# A nanobody against an Arm DNA-binding domain

The target is an Arm DNA-binding domain-containing protein from Campylobacterales, and the sequence used here may be a single domain of it. The site spans strands bearing arginines, a short hydrophobic loop and the face of a neighbouring helix. The binder is a 118-residue nanobody. All structures and changes in binding described here come from computation, with none measured.

Target sequence: MARTIAPLTNIEIKSAKSKEKDYKLFDGGGLFILVVKSGGKRWRLKYRFNNKEKVLSIGTYPVLSLKDAREIRDNYKNLIAKGIDPIEQKK

Starting nanobody: QVQLVEYGGGSVQAGGYLRLSCVASGSTSDIYYMGWYRQAPGKERELVASIFSYGLIIYADSVKGRFTISRDNAKNTVYLQMNSLKPEDTAVYYCAALLPSNLDTAYWGQGTQVTVSS

A model of the two together, with the target as the first chain:
């Protein structure tokens, strides 16, 4: 978890344009939005569980707003703190 | 694929109430997320309330305490109980859904008009 990442703003996400390659914009706490080459924006959560780094799909912007994505991140981080792997809970 | 249809829109006086429903049909098992959005003329579409399959509920600050979202899994239907309505709540209300099979694809309804007169 990077401690110096500036939080995203709604303007940054809304105005982000697709590029030649997929790229990420980070909010902190493992939350990022993946801006895909084809123009979509997808929320992802990077986390560690049992010394293994994992990435969880959360959903798509703008159906899920920045506020929504942060609430989901915080909910899943609470599960991780309780020893529950979010990927296994979704199964 | 999923189709969403909103019901329950209409005109009411300020202080009144309405109950919206969003009925999902098609391959609707275990919908991950359903949310209500609204768009007033000249404004951007905004989240009103949302509910996740695992029970998380999120409200916009502007509707907290006045609106309640609920879900009937047996009917694949999500409700929005709208109490203490204000003229500022006037908008087209849309339902959206995300399915666990593809969280990167959103499904939207056609919308239902809510008009609140003073």

Numbering runs sequentially along each chain and follows no antibody scheme. At the start, binder Y33, Y37, A96, L98, A106 and W108 gather around the target's loop residue V63. CDR2 lies along the target helix carrying D68, E71 and I72, while CDR3 reaches the strands, where binder D104 pairs with target R42 and R44. Each mutant is built on the baseline, meaning the best design so far, and compared with it. Swaps always name binder residues.

## CDR3 and the target's strands

The first mutant combines M34->V, I58->N and L103->P, and its predicted affinity is higher. In CDR2, binder I58 lies against target D68 and E71, whereas asparagine hydrogen-bonds to E71, plausibly a better match for an acidic surface. Proline in CDR3 keeps the leucine's contacts with target S57 and I58 and its backbone hydrogen bond to T60. Binder position 34 has no lasting contact either way. The three share the credit and enter the baseline together.

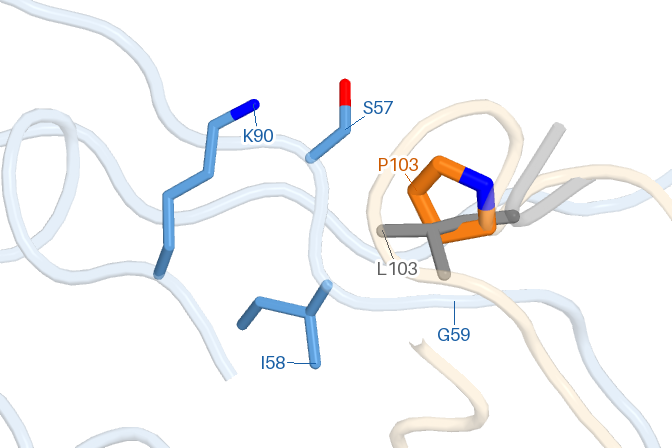
L103->P beside target S57, I58, G59 and K90, with the old side chain gray, the new one orange and target residues blue. These views use one predicted model apiece and draw its polar contacts as dashes; the text follows the consensus of the predictions, so the two can differ.

With L98->T, P103->T and D104->V, all in CDR3, the nanobody is far less likely to bind, by the model. It cannot be placed reliably, so only the old contacts offer clues. Binder L98 covers target V63 and L64, P103 meets the strand, and D104 forms salt bridges with target R42 and R44. Giving up both hydrophobic cover and the negative charge may explain the drop.

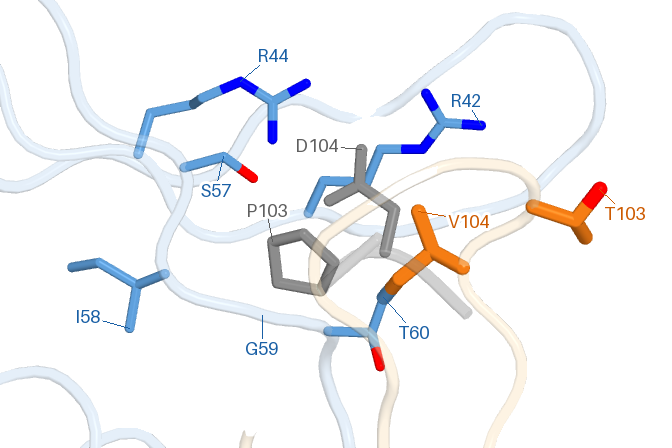
D104->V and P103->T near target R42, R44 and S57 through T60.

## CDR1 and CDR2 along the loop and helix

Y33->L with Y54->S gives a poorer predicted binder. The CDR1 tyrosine at 33 rests on target V63 and L64, which leucine only grazes. Binder Y54 in CDR2 brushes target I72, N75 and Y76, and serine holds no contact there. Binder Y32, F52 and A96 gain contacts, apparently too little to offset the smaller side chains.

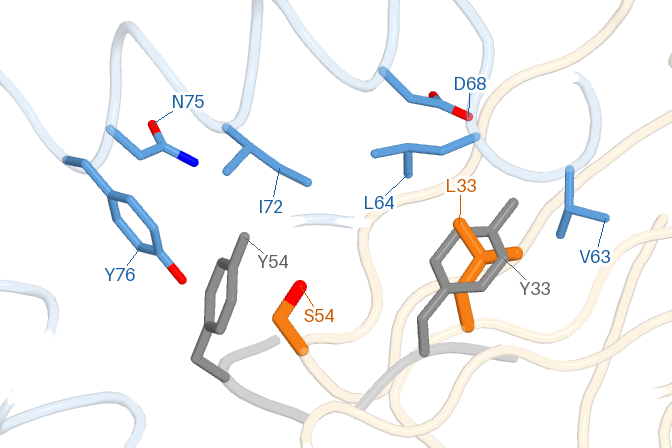
Y33->L and Y54->S with target V63, L64, D68, I72, N75 and Y76.

The modelled interaction gets much weaker when CDR2 takes S50->D, F52->Y and L56->W, and no dependable pose emerges. In the baseline, binder S50 just reaches target D68, F52 leans on I72 and L56 skims E71. An aspartate so near D68 could be repelled, and the larger rings could crowd the helix, though neither idea is tested alone.

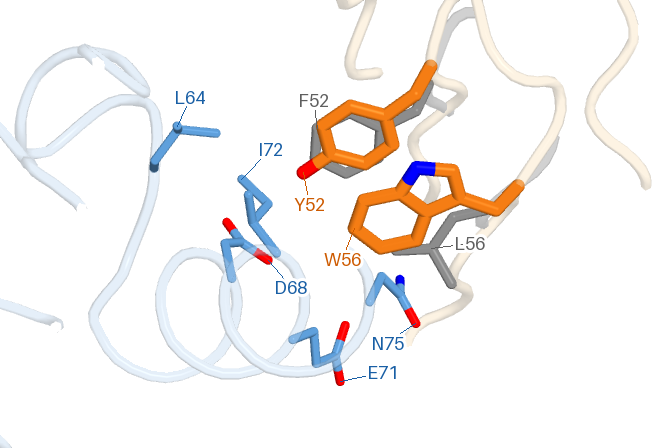
F52->Y and L56->W facing target L64, D68, E71, I72 and N75.

Together, Y32->R, Y59->R and L98->V are predicted to be strongly deleterious. The CDR1 arginine hydrogen-bonds to target Y76 in place of the tyrosine's light touch on target I58. Valine still meets target V63 and L64, and binder position 59 stays off the target. Binder N58 loses its bond to target E71, while binder Y33 and F52 gain contact with D68. These changes do not readily explain so large a drop.

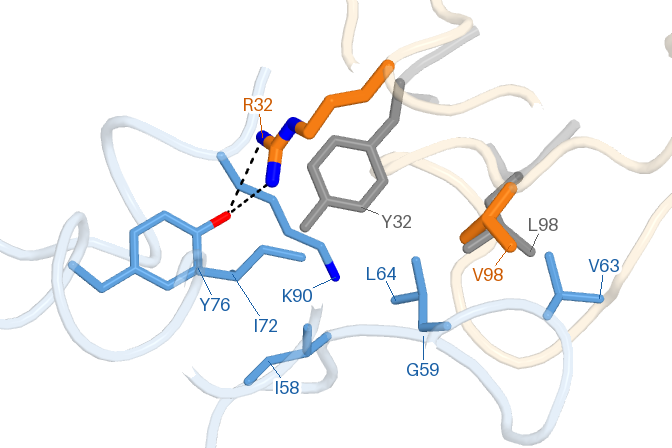
L98->V and Y32->R among target I58, V63, L64, I72 and Y76.

Predicted affinity is much lower for Y33->H, Y59->L and L98->K, a mutant with no trustworthy placement. Binder Y59 has no stable contact to lose, but Y33 and L98 both cover target V63 and L64. Setting a polar ring and a charged amine against those hydrocarbon side chains is the likely cost.

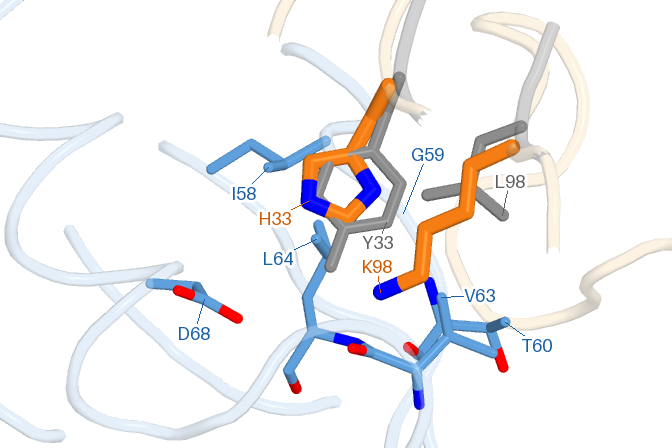
L98->K and Y33->H, laid onto the earlier design's pose, near target V63, L64 and D68.

Y33->F with P100->A gives a better predicted binder. Phenylalanine keeps the ring against target V63 and L64 and also meets D68. In CDR3, alanine reaches target K90, where proline has no regular partner. CDR2 seems to settle closer too: binder S50 hydrogen-bonds to target D68, F52 contacts that same residue and L56 rests on E71. Both swaps are carried forward, their separate contributions unknown.

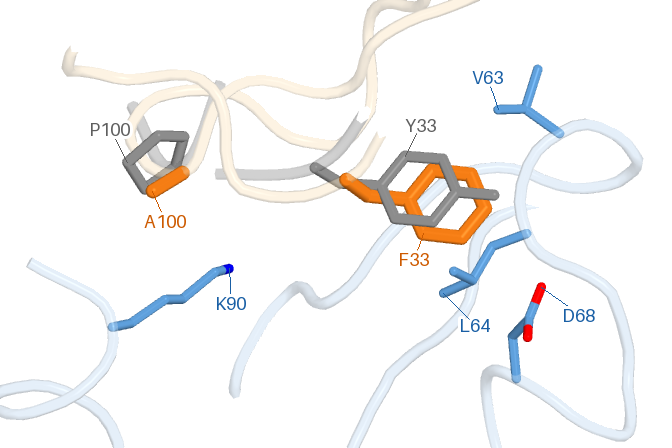
Y33->F and P100->A with target V63, L64, D68 and K90.

## The acidic helix and the arginine pair

The next mutant carries F52->T, L56->S and D104->E, and the modelled interaction gets stronger. Binder F52 spans target L64, D68 and I72, while threonine merely brushes I72, so that ring appears dispensable here. Serine turns the leucine's contact with target E71 into a hydrogen bond. Glutamate keeps the salt bridges to target R42 and R44 and, probably through its extra length, hydrogen-bonds to S57. Binder Y54 comes to rest on target N75, though binder P103 loses its backbone bond to T60. This mutant becomes the baseline.

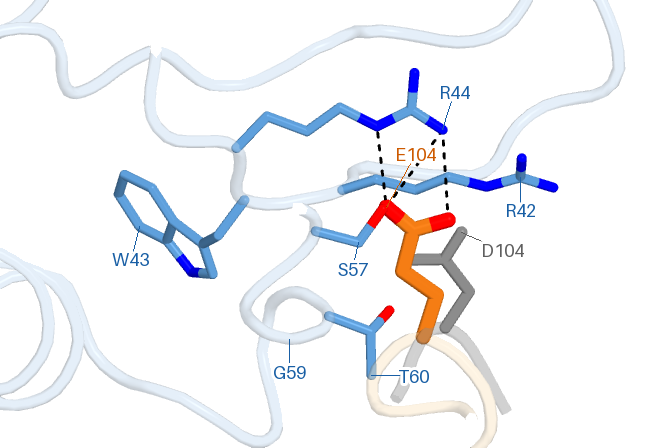
D104->E beside target R42, W43, R44, S57, G59 and T60.

After N58->V and P103->I, the nanobody is less likely to bind, by the model. Binder N58 now hydrogen-bonds to both target D68 and E71, and valine can only lie against K67 and E71. Isoleucine at 103 contacts target I58 and G59 instead of S57 and I58, and binder E104 loses S57 as well. The missing polar bonds seem to outweigh new contacts from binder E44, L47 and Y59.

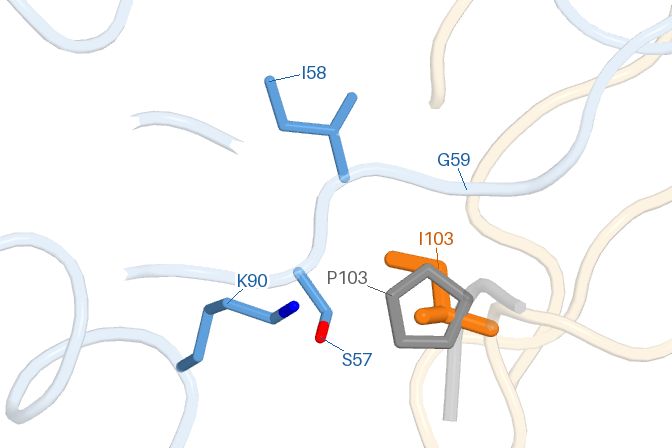
P103->I next to target S57, I58, G59 and K90.

F33->K, Y54->N and E104->W make a far poorer predicted binder, whose position on the target is uncertain. The swaps remove the rings lying on target V63 and L64 and on N75, along with the carboxylate paired with R42 and R44. Tryptophan cannot form those salt bridges and lysine is ill suited to a hydrophobic loop, so either could be responsible.

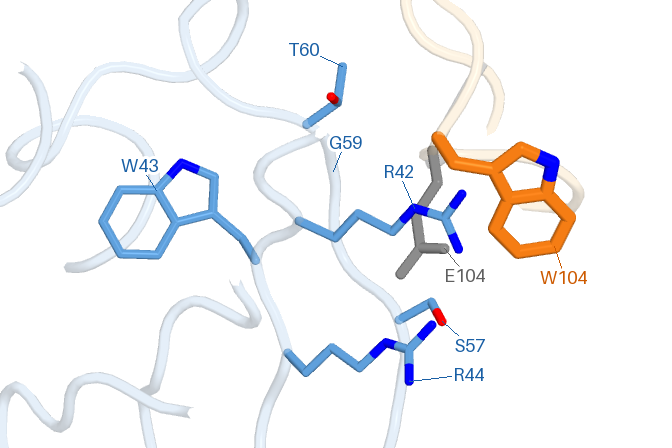
E104->W, laid onto the earlier design's pose, near target R42, R44 and S57.

## Around the target's V63 and L64

The pairing of F33->Y and L98->M is predicted to be deleterious. Yet the restored tyrosine hydrogen-bonds to target D68 and the V63 backbone, and methionine keeps the leucine's contacts with target V63 and L64 while adding G59. The contacts do not account for the result. Burying a hydroxyl or ordering a flexible methionine may cost more than the additions return.

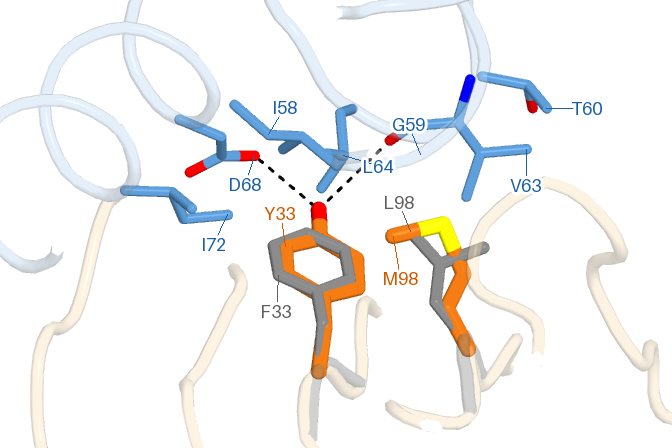
L98->M and F33->Y with target G59, V63, L64 and D68.

For S56->H, L98->N and A100->W, predicted affinity is much lower. The pose shifts, with histidine lying on target I72 in place of the serine's bond to E71, and asparagine keeping target V63 but losing L64. Tryptophan spreads over target S57, I58 and K90, replacing the alanine's backbone bond to K90. Binder Y32 and Y37 lose their bonds to the target backbone, and binder F33 leaves D68. The added bulk may be levering the nanobody out of position.

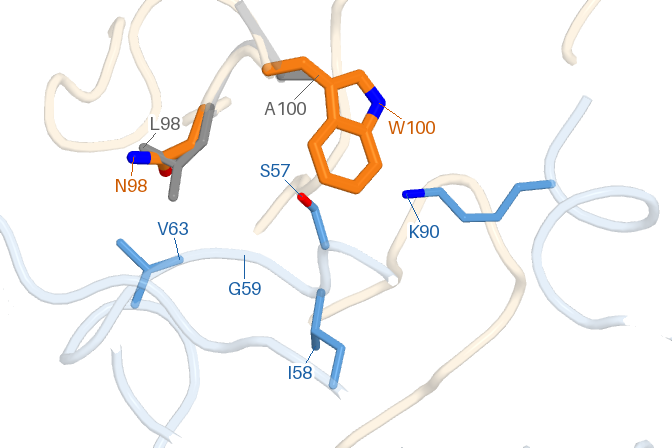
L98->N and A100->W near target S57, I58, V63 and K90, with the old binder laid onto the new pose.

Y32->R returns, this time with A96->G, and the modelled interaction gets much weaker. In this baseline, binder Y32 hydrogen-bonds to the backbone of target I58 and rests on I72. Arginine again trades its predecessor's contacts for a bond to target Y76, and glycine gives up only a faint touch on V63. Both arginine mutants fare badly, which points to position 32, although glycine could also loosen the base of CDR3.

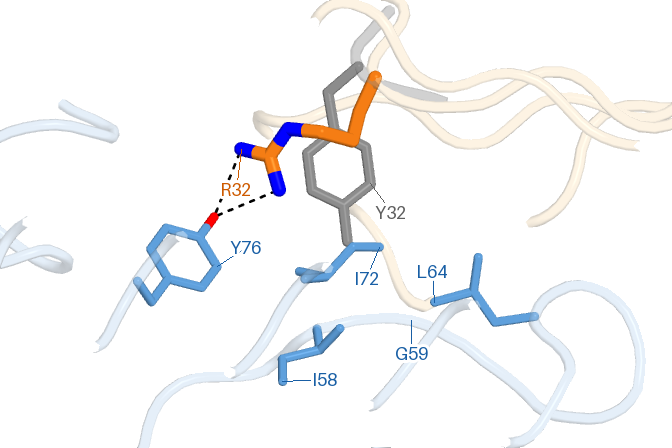
Y32->R among target I58, G59, L64, I72 and Y76.

A mutant with Y54->E, L98->I and P103->E is far less likely to bind, by the model, and its pose is unresolved. Glutamates replace binder side chains lying on target N75 and on S57 and I58, and the one at 54 brings negative charge toward an already acidic helix. Isoleucine stays hydrophobic but branches nearer the backbone than leucine, which may fit target V63 and L64 less well.

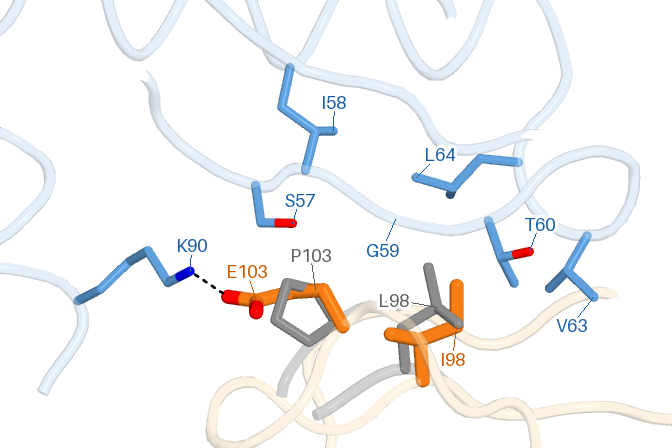
P103->E and L98->I near target S57, I58, V63 and L64.

## The helix face and the edge of the loop

Predicted affinity is lower with S50->A, S56->R and A106->S. Alanine cannot keep the hydrogen bond from binder S50 to target D68. Arginine might seem a natural partner for target E71, but it only lies against it, with no salt bridge to replace the serine's hydrogen bond. In CDR3, serine at 106 has less contact with target V63 than alanine does.

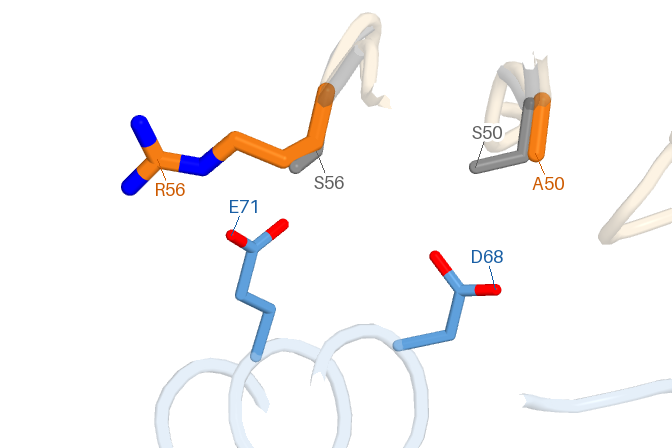
S56->R and S50->A facing target D68 and E71.

Y32->F, F33->L and A106->V are, as a set, predicted to be strongly deleterious. Phenylalanine at 32 still meets target I72 but, lacking a hydroxyl, loses the bond to the target's I58 backbone. Leucine at 33 keeps only target D68, leaving V63 and L64, while valine at 106 touches V63 as alanine does. The CDR1 losses are the likelier cause.

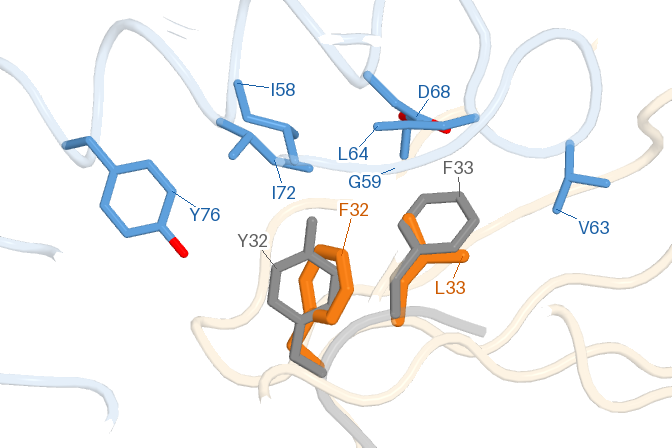
F33->L and Y32->F with target I58, V63, L64, D68 and I72.

The modelled interaction gets weaker with F33->I and Y54->R. Isoleucine holds target L64 and D68 but misses V63, and arginine makes only glancing contact with target N75, where the tyrosine sits firmly. Elsewhere, binder E44 loses its salt bridge to target K14, binder N58 trades D68 for S65, and binder L98 trades L64 for G59. The flat rings appear to seat the nanobody better.

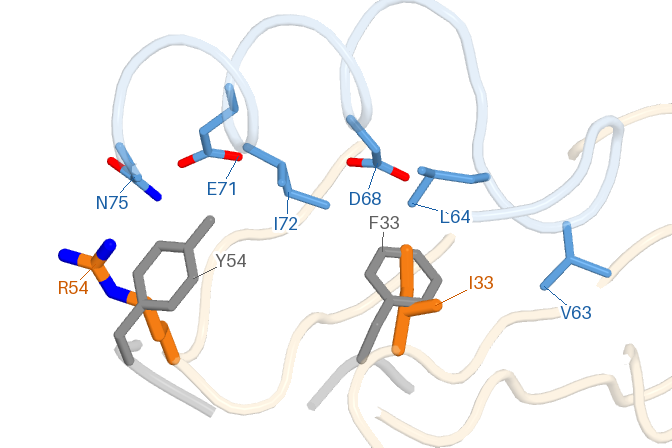
F33->I and Y54->R near target V63, L64, D68 and N75.

## The whole interface

The best design carries Y33->F, M34->V, F52->T, L56->S, I58->N, P100->A, L103->P and D104->E. It is a far better predicted binder than the starting nanobody, and its interface is modelled with confidence.

Final nanobody: QVQLVEYGGGSVQAGGYLRLSCVASGSTSDIYFVGWYRQAPGKERELVASITSYGSINYADSVKGRFTISRDNAKNTVYLQMNSLKPEDTAVYYCAALLASNPETAYWGQGTQVTVSS

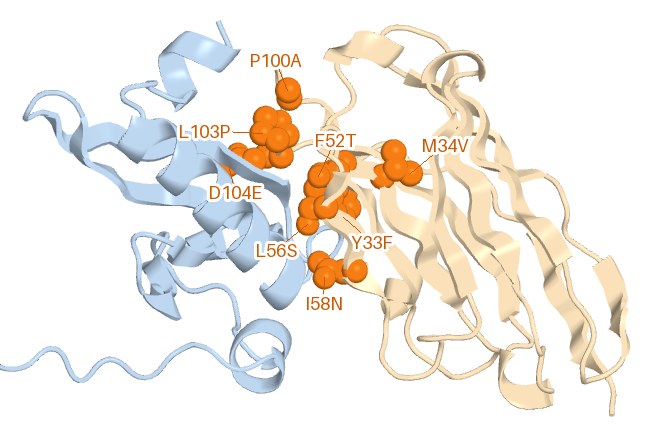
The whole final complex, with the target pale blue, the binder pale orange and side chains that differ from the start as orange spheres.

Every mutant combines swaps, so the preferences at single positions are inferences. At the centre, the predictions favor hydrophobic cover for target V63 and L64 from binder F33 and L98, supported by Y37, A106 and W108. No mutant that replaces L98 improves, even with a similar side chain. Binder Y32 is best left as tyrosine, whose hydroxyl can reach the target's I58 backbone while its ring meets I72.

Along the helix, the predictions favor small, neutral hydrogen-bonding groups at binder 50, 56 and 58 for target D68 and E71, with tyrosine at 54 against N75. Near the strands, they favor a carboxylate at binder 104 for target R42 and R44, proline at 103 and alanine at 100. Binder E44 adds a salt bridge to target K14, while binder K64 lies close to the like charge of target K67 and remains untested.

The predictions argue against charged or polar side chains at binder 33 and 98, aliphatic substitutes for the ring at 33, added bulk at 56 or 100, new acidic groups facing the helix, and loss of the negative charge at 104.